# Fitting a minibinder to a bacterial CBS domain-containing protein

An arginine on a loop marks this site on the target, a bacterial CBS domain-containing protein. Around it, charged side chains mingle with hydrophobic patches. The binder has 63 residues and meets this surface with two helices and their adjoining loops.

Target sequence: MSVQHILAEKGGDVVTIAPDRTLAEAAHLLAERRIGAVIVSEGSRAVAGILSERDIVRALARGGAAALDHPVSRHMTAEVVTCTPDIVIVEVMELMTRGKFRHVPVVQGGRLIGIVSIGDIVKRRLAEVETEQQALREYITS

Starting binder: PKSFKQRFQEMEKEKDDAFDDFLASGMKSLKLFDRLLRAESELLDLIGALLAVGDYSNFDKPQ

A model of the two together, with the target as the first chain:
């Protein structure tokens, strides 16, 4: 089972923000959309970084409310581990565990095509377990 | 009473702890996943509350 199945299920709408926007704009976007991270991008072709609520909280803790006027690029994670849509879910789980990532951008042909969160992984794993249990019940009772 | 700053610090610690515990379970514990989801939701609610205030002059001050 691969990441492309997750992307197909959740749809193709990826939330992004430009690197020169403010942390306040990023915080508003995260809270409004009820998401934990946003891809920092100029258009759909590049991943410049990822900005999470954690980055915003750290900025606020260190610089106070003045940090809300800072550009996203100042506080984002610029060295982002990405994956391709054909990666298997277990390998993405290993990436997330090893790097303590909550989100992994999905890139194909140099283009951002989606994002996978830890919640997406869990949801898919639960669906796989339920499908396997259903198939076993049908096999055993047939 | 706690300031926004203090509440953010406490909530981020709870979320980080929940995340670390969930990873340590091999992403298998539904209880730990639910703890992580609640912590994230509460943090997003706090961010929304801060933004709704509009005047951040009291960010460091007890509420």
């Amino acid at each position: 089972m691969s990441v492309q199945h997750i992307l197909a299920e959740k749809g193709g709408d990826v939330v992004t923000i430009a690197p020169d926007r403010t942390l306040a704009e990023a915080a508003h976007l995260l809270a409004e959309r009820r998401i934990g991270a946003v891809i920092v991008s100029e258009g759909s072709r590049a991943v410049a970084g990822i900005l999470s609520e954690r980055d915003i909280v750290r900025a606020l803790a260190r610089g106070g409310a003045a940090a809300l006027d800072h550009p996203v690029s100042r506080h984002m994670t610029a060295e982002v581990v990405t994956c391709t849509p054909d990666i298997v879910i277990v390998e993405v789980m290993e990436l997330m565990t090893r790097g303590k990532f909550r989100h992994v951008p999905v890139v194909q042909g140099g283009r951002l095509i989606g994002i996978v969160s830890i919640g997406d992984i869990v949801k898919r794993r639960l669906a796989e377990v339920e499908t396997e249990q259903q198939a076993l019940r049908e096999y055993i009772t047939s | 009473p706690k300031s926004f700053k203090q509440r953010f610090q406490e909530m981020e610690k709870e979320k980080d702890d929940a995340f670390d515990d969930f990873l340590a379970s091999g992403m298998k514990s539904l209880k730990l996943f639910d703890r992580l989801l609640r912590a994230e939701s509460e943090l997003l609610d706090l961010i929304g509350a801060l933004l709704a205030v509009g005047d951040y002059s009291n960010f460091d001050k007890p509420q």

All structures and outcomes here are computed rather than measured, with each effect drawn from a comparison of predicted interfaces. Each variant makes one change to the incumbent, the best design so far, and replaces it only by coming out ahead.

## The second helix at target Arg34

Binder Asp45 forms a salt bridge with target Arg34, so what follows from changing aspartate 45 to glutamine? The prediction stays about level. Glutamine makes no lasting contact, and binder Ser41 loses its hydrogen bonds to Arg34, which suggests that these polar links contribute little.

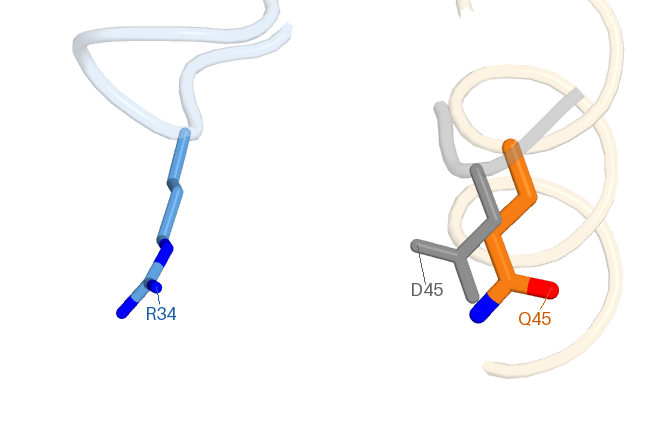
Aspartate 45 to glutamine, with the old side chain gray, the new one orange and target Arg34 blue. The close-ups each come from a single predicted structure, whose polar contacts are dashed; some don't hold up in repeat predictions, and the text doesn't count them.

What if the same bridge gives way to a ring, with aspartate 45 to phenylalanine? Again there is no clear predicted difference. The ring's placement is uncertain, but both variants imply that the charge is dispensable.

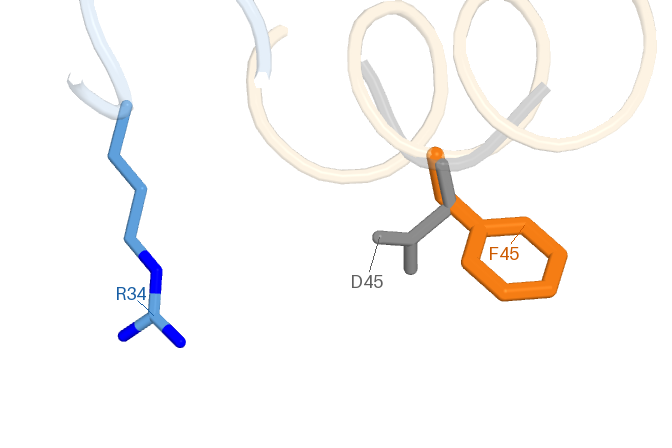
Aspartate 45 to phenylalanine, beside target Arg34.

## Packing along both helices

On the first helix, binder Phe19 rests against target Lys100, Arg102 and Ile118. How does phenylalanine 19 to aspartate fare? It comes out behind in the prediction, with no reliable geometry to inspect. An acid might seem suited to lysine and arginine, but their long carbon stems probably favor a broad ring.

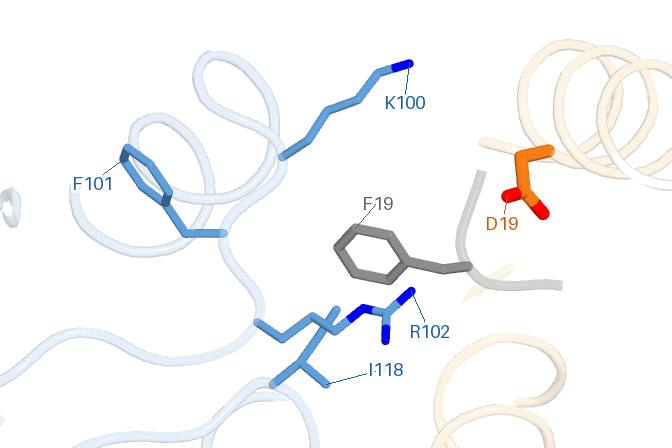
Phenylalanine 19 to aspartate, overlaid on the earlier pose with target Lys100, Phe101, Arg102 and Ile118.

Binder Phe22 covers target Ile118 and Val122, so what does phenylalanine 22 to glutamine do? The result is a predicted loss. The new contacts are uncertain, though a polar amide is probably a poor partner for two purely hydrocarbon side chains.

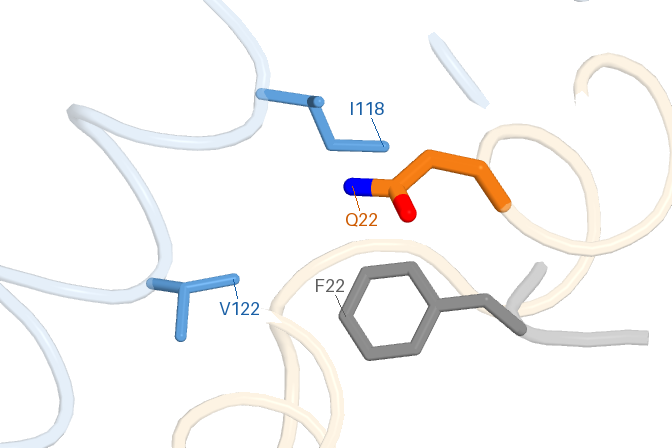
Phenylalanine 22 to glutamine, overlaid on the earlier pose with target Ile118 and Val122.

On the second helix, binder Leu51 lies against target Ala27 and His28. What comes of changing leucine 51 to glutamate? This variant falls behind in the prediction. Its arrangement is unresolved, but putting a charge where leucine packed plausibly carries a cost in shedding water.

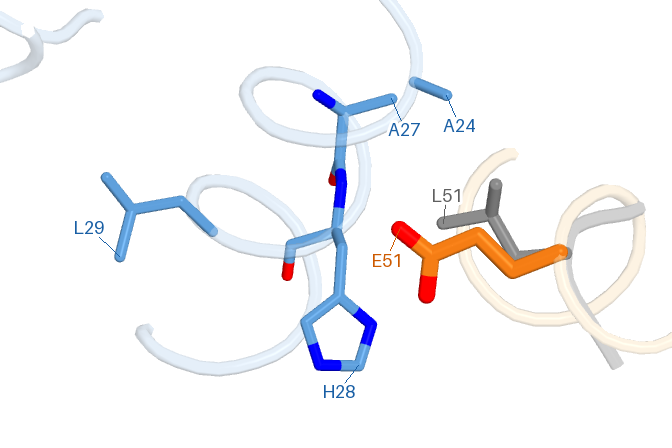
Leucine 51 to glutamate, overlaid on the earlier pose near target Ala27 and His28.

Where binder Leu30 touches target Leu126, what is the effect of leucine 30 to tyrosine? Variant and incumbent are roughly tied in the prediction. The ring cannot be placed reliably, so the contacts offer no explanation.

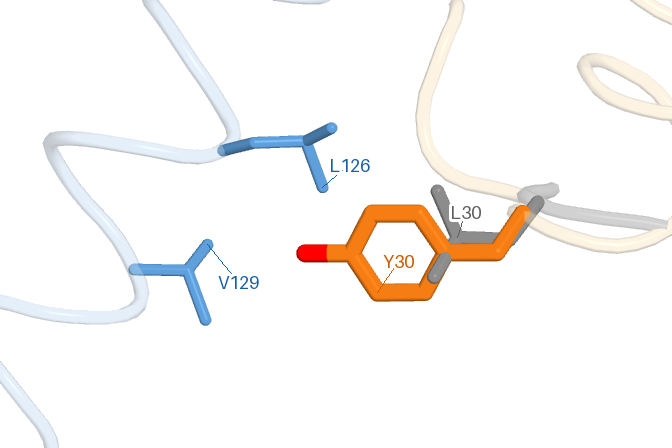
Leucine 30 to tyrosine, with target Leu126 and Val129.

Early in the first helix, binder Lys5 leans on target Ala61. How does lysine 5 to methionine compare? It brings a predicted loss. Methionine keeps a long chain and drops the charge, but without a dependable structure the cause remains open.

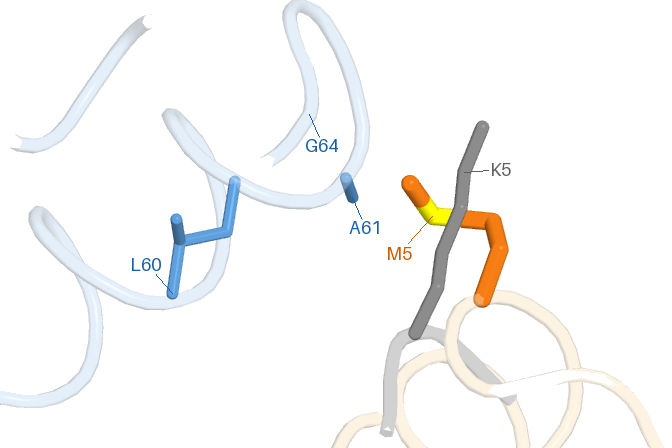
Lysine 5 to methionine, near target Leu60, Ala61 and Gly64.

Binder Leu23 nestles against target Thr97 and Lys100, so what happens with leucine 23 to tryptophan? The prediction puts it behind. No clear placement emerges, and the double ring may be too bulky for the space.

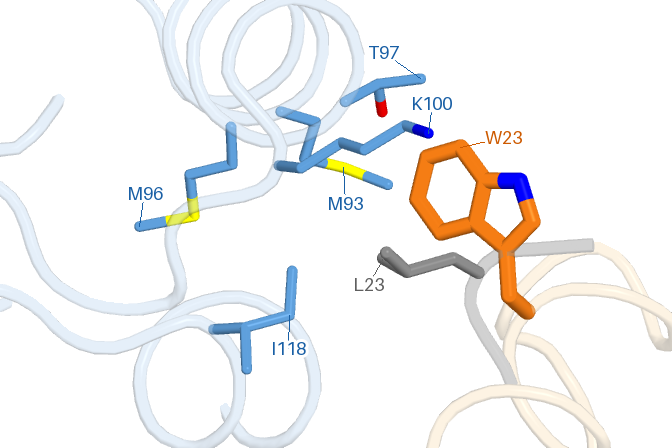
Leucine 23 to tryptophan, among target Met93, Met96, Thr97, Lys100 and Ile118.

Back at the binder ring that meets target Lys100, Arg102 and Ile118, what about phenylalanine 19 to tyrosine? The predicted result is a draw. Tyrosine keeps that packing and adds a hydrogen bond to the backbone of target Phe101. Set beside the aspartate variant, this suggests that the ring is what counts.

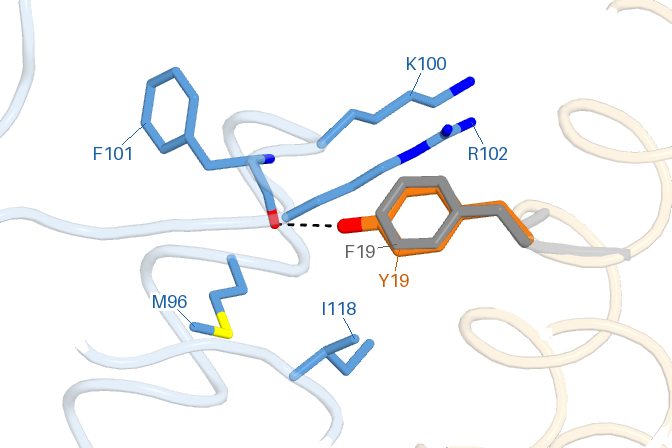
Phenylalanine 19 to tyrosine, with target Lys100, Phe101, Arg102 and Ile118.

Binder Leu37, on the second helix, has no consistent contact with the target. What does leucine 37 to methionine bring? It gives a large predicted gain and becomes the incumbent. Methionine makes no lasting contact either, while binder Glu12 loses its packing against target Val57 and binder Leu43 against target Glu53. These contacts do not explain the gain.

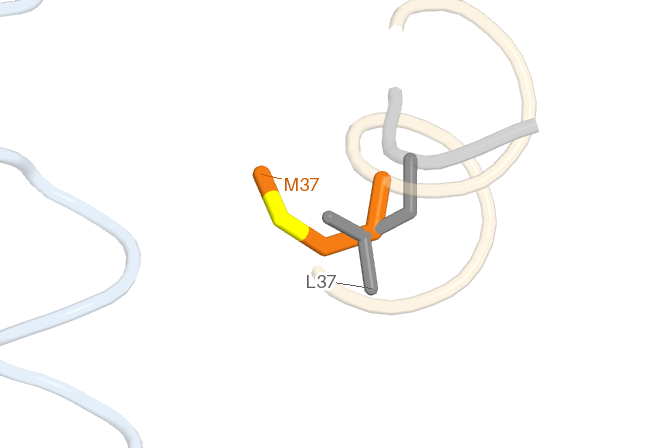
Leucine 37 to methionine, with no target residue near enough to draw.

## Around the target's Glu53 and Val122 helices

Binder Glu12 packs and pairs its charge with target Arg54, but also sits near the acidic target Glu53. How does glutamate 12 to tryptophan turn out? It runs about even in the prediction. Tryptophan hydrogen-bonds to Glu53 and lies across target Arg54, Val57 and Arg58, while binder Ile47 leaves target Ala27. The new contacts may simply offset those given up.

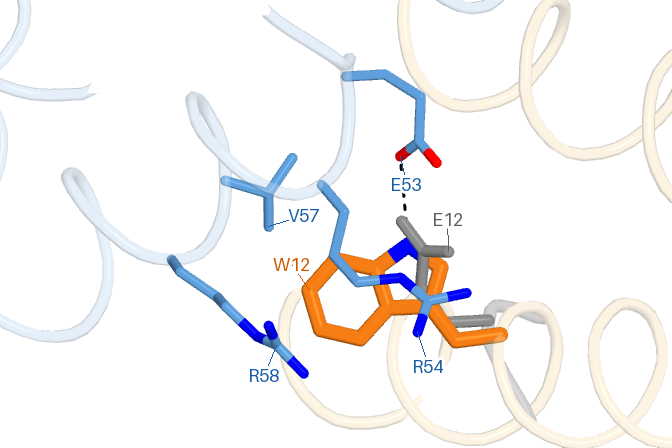
Glutamate 12 to tryptophan, with target Glu53, Arg54, Val57 and Arg58.

Binder Lys15 forms a salt bridge with target Glu53 while pressing against the like-charged target Arg102. What follows from lysine 15 to leucine? It comes out far ahead in the prediction and is carried forward with Met37. Leucine packs against target Arg54 and Arg102, binder Phe8 gains contact with target Leu60 and Ala61, and binder Gln9 hydrogen-bonds to the Ala61 backbone. Relief from repulsion and better packing probably outweigh the lost salt bridge.

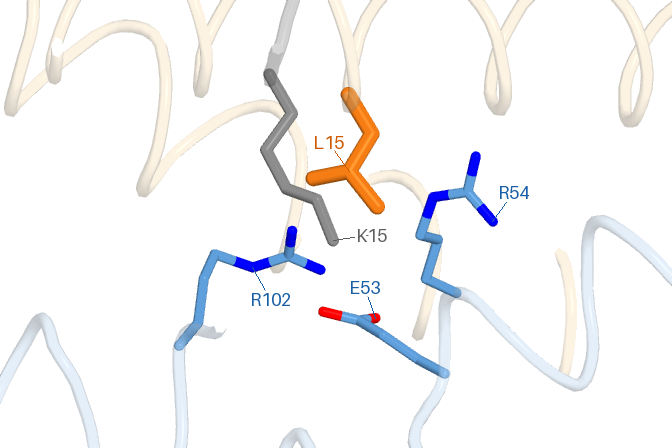
Lysine 15 to leucine, with target Glu53, Arg54 and Arg102.

With binder Phe33 spanning target Gly119, Val122 and Lys123, what does phenylalanine 33 to isoleucine do? The prediction hardly moves. Isoleucine reaches only Val122, so that hydrophobic contact may be enough here.

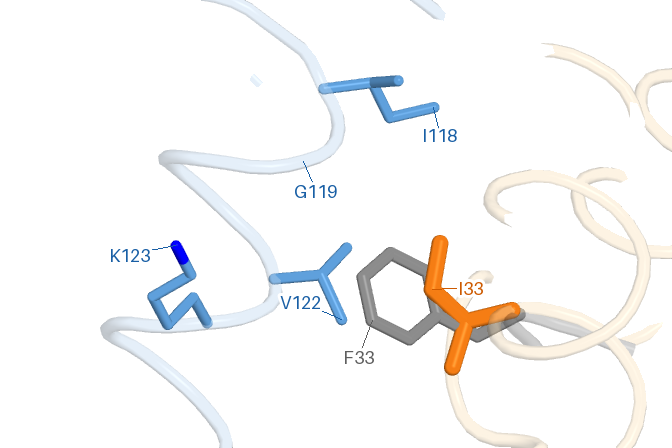
Phenylalanine 33 to isoleucine, near target Gly119, Val122 and Lys123.

Binder Phe8 now sits on target Val57, Leu60 and Ala61. How does phenylalanine 8 to tyrosine fare? The predicted loss is large. Tyrosine retains only Val57, binder Gln9 loses its hydrogen bond, and binder Leu15 parts from target Arg54. The hydroxyl tolerated at binder position 19 probably finds neither room nor a partner on this nonpolar patch.

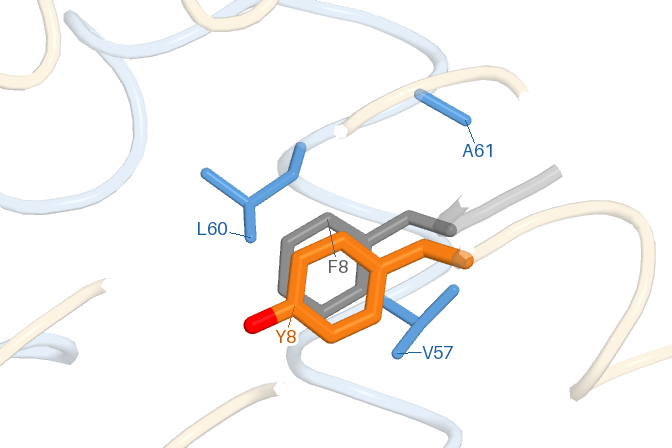
Phenylalanine 8 to tyrosine, with target Val57, Leu60 and Ala61.

In the incumbent, binder Leu43 touches target Glu53 and Val57. What comes of leucine 43 to arginine? Neither a gain nor a loss is predicted. Arginine keeps both contacts and adds a salt bridge to Glu53, but binder Glu12 and Leu15 give up contacts, which may cancel any benefit.

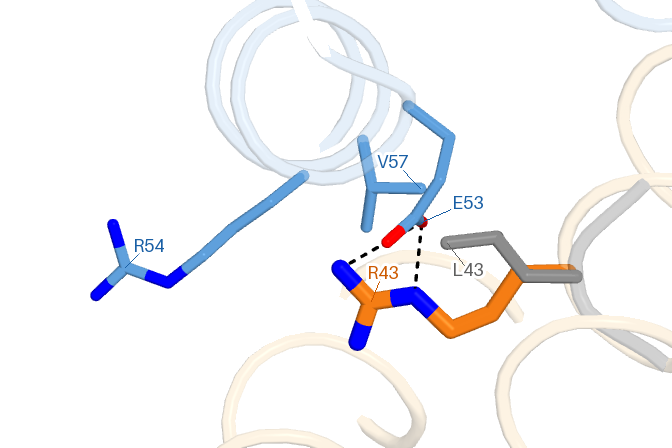
Leucine 43 to arginine, with target Glu53, Arg54 and Val57.

Binder Met37 has by now come to rest on target Gly119, so what happens with methionine 37 to glycine? The two designs rank about equally in the prediction, and methionine stays. That contact disappears, along with some packing by binder Phe33 and Leu36. The earlier gain at this position is therefore hard to attribute to methionine's own packing.

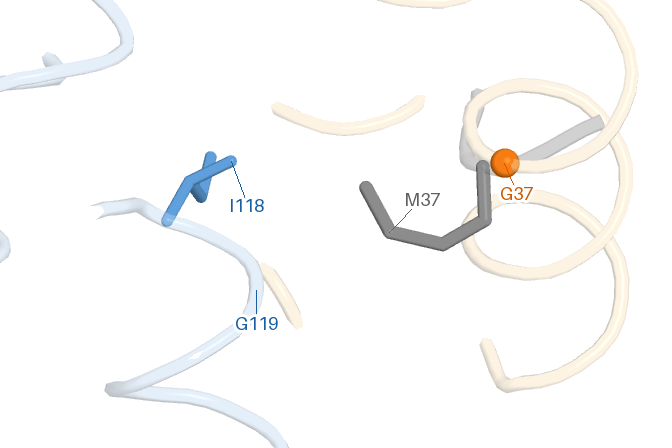
Methionine 37 to glycine, beside target Ile118 and Gly119.

Where binder Leu43 meets target Glu53 and Val57, what is the effect of leucine 43 to alanine? This variant comes out ahead in the prediction and takes over as incumbent. Alanine only grazes those residues, while binder Met11 and Leu15 now reach Val57, and Leu15 trades its packing on target Arg102 for a backbone hydrogen bond. A small side chain may let the first helix settle in a way that leucine and arginine do not.

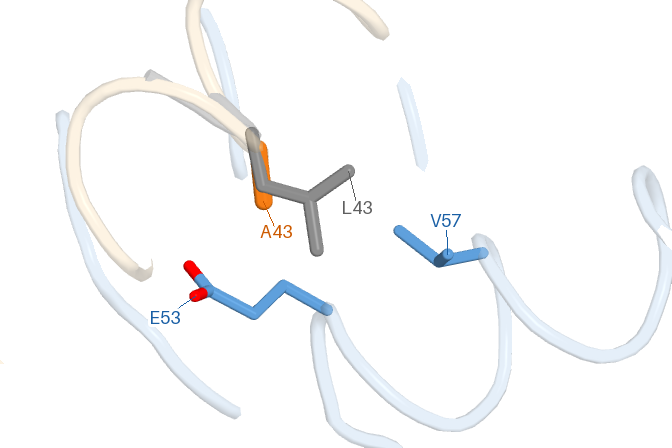
Leucine 43 to alanine, with target Glu53 and Val57.

## The arginines facing the first helix

Binder Glu12 now lies against target Arg58 and forms a salt bridge with target Arg62. What does glutamate 12 to arginine do? The prediction is essentially unchanged. The new arginine packs against target Arg58 and Ala61, and binder Ile47 picks up target Val57. As with tryptophan, the acid appears replaceable.

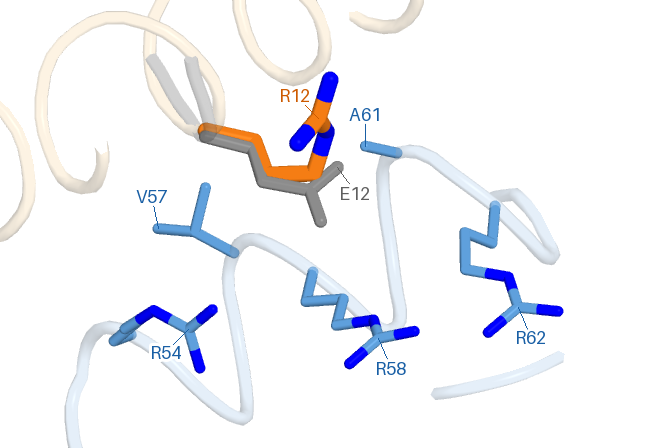
Glutamate 12 to arginine, near target Arg58, Ala61 and Arg62.

Binder Asp16 pairs with both target Arg54 and Arg102, so how does aspartate 16 to glutamate compare? It finishes about level in the prediction. The longer acid keeps only the Arg54 bridge, suggesting that the link to Arg102 is not essential.

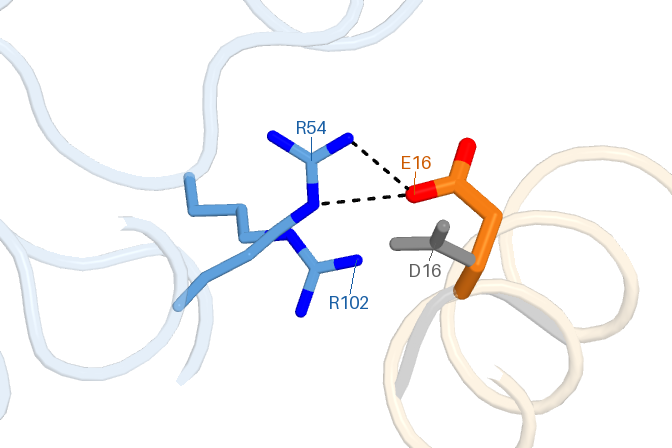
Aspartate 16 to glutamate, with target Arg54 and Arg102.

## The whole interface

The best design combines lysine 15 to leucine, leucine 37 to methionine and leucine 43 to alanine. It comes out far ahead of the start in the prediction, and its interface is modelled with confidence.

Final binder: PKSFKQRFQEMEKELDDAFDDFLASGMKSLKLFDRLMRAESEALDLIGALLAVGDYSNFDKPQ

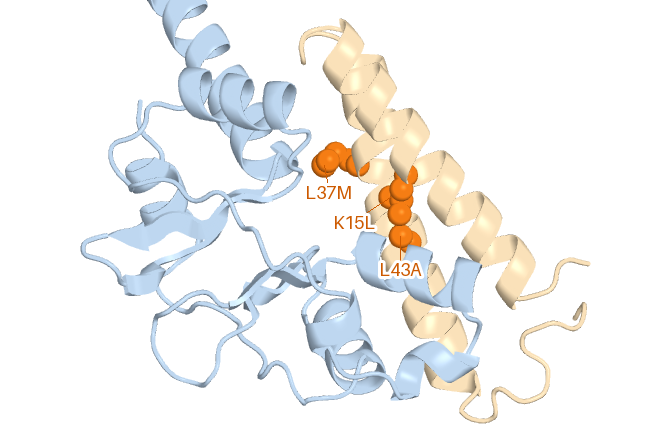
The final complex, with the target pale blue, the binder pale orange and side chains that differ from the start as orange spheres.

The predictions favor hydrophobic packing along both binder helices. That means phenylalanine at position 8 against target Val57, Leu60 and Ala61, and phenylalanine or tyrosine at 19 against target Lys100, Arg102 and Ile118. Binder Phe22, Leu23 and Leu51 each outrank the one replacement tried.

They also favor leucine over lysine at binder position 15, beside target Arg102, and a small side chain at binder position 43. The binder's Met37 is preferred to leucine and its Lys5 to methionine, for reasons the contacts leave unclear. Binder positions 12, 16, 30, 33 and 45 tolerate the changes tried, and the polar bonds added by tyrosine at 19 and arginine at 43 bring no predicted gain.

The binder changes that the predictions warn against are an acid at 19 or 51, glutamine at 22, tryptophan at 23 and, above all, a hydroxyl on the ring at 8.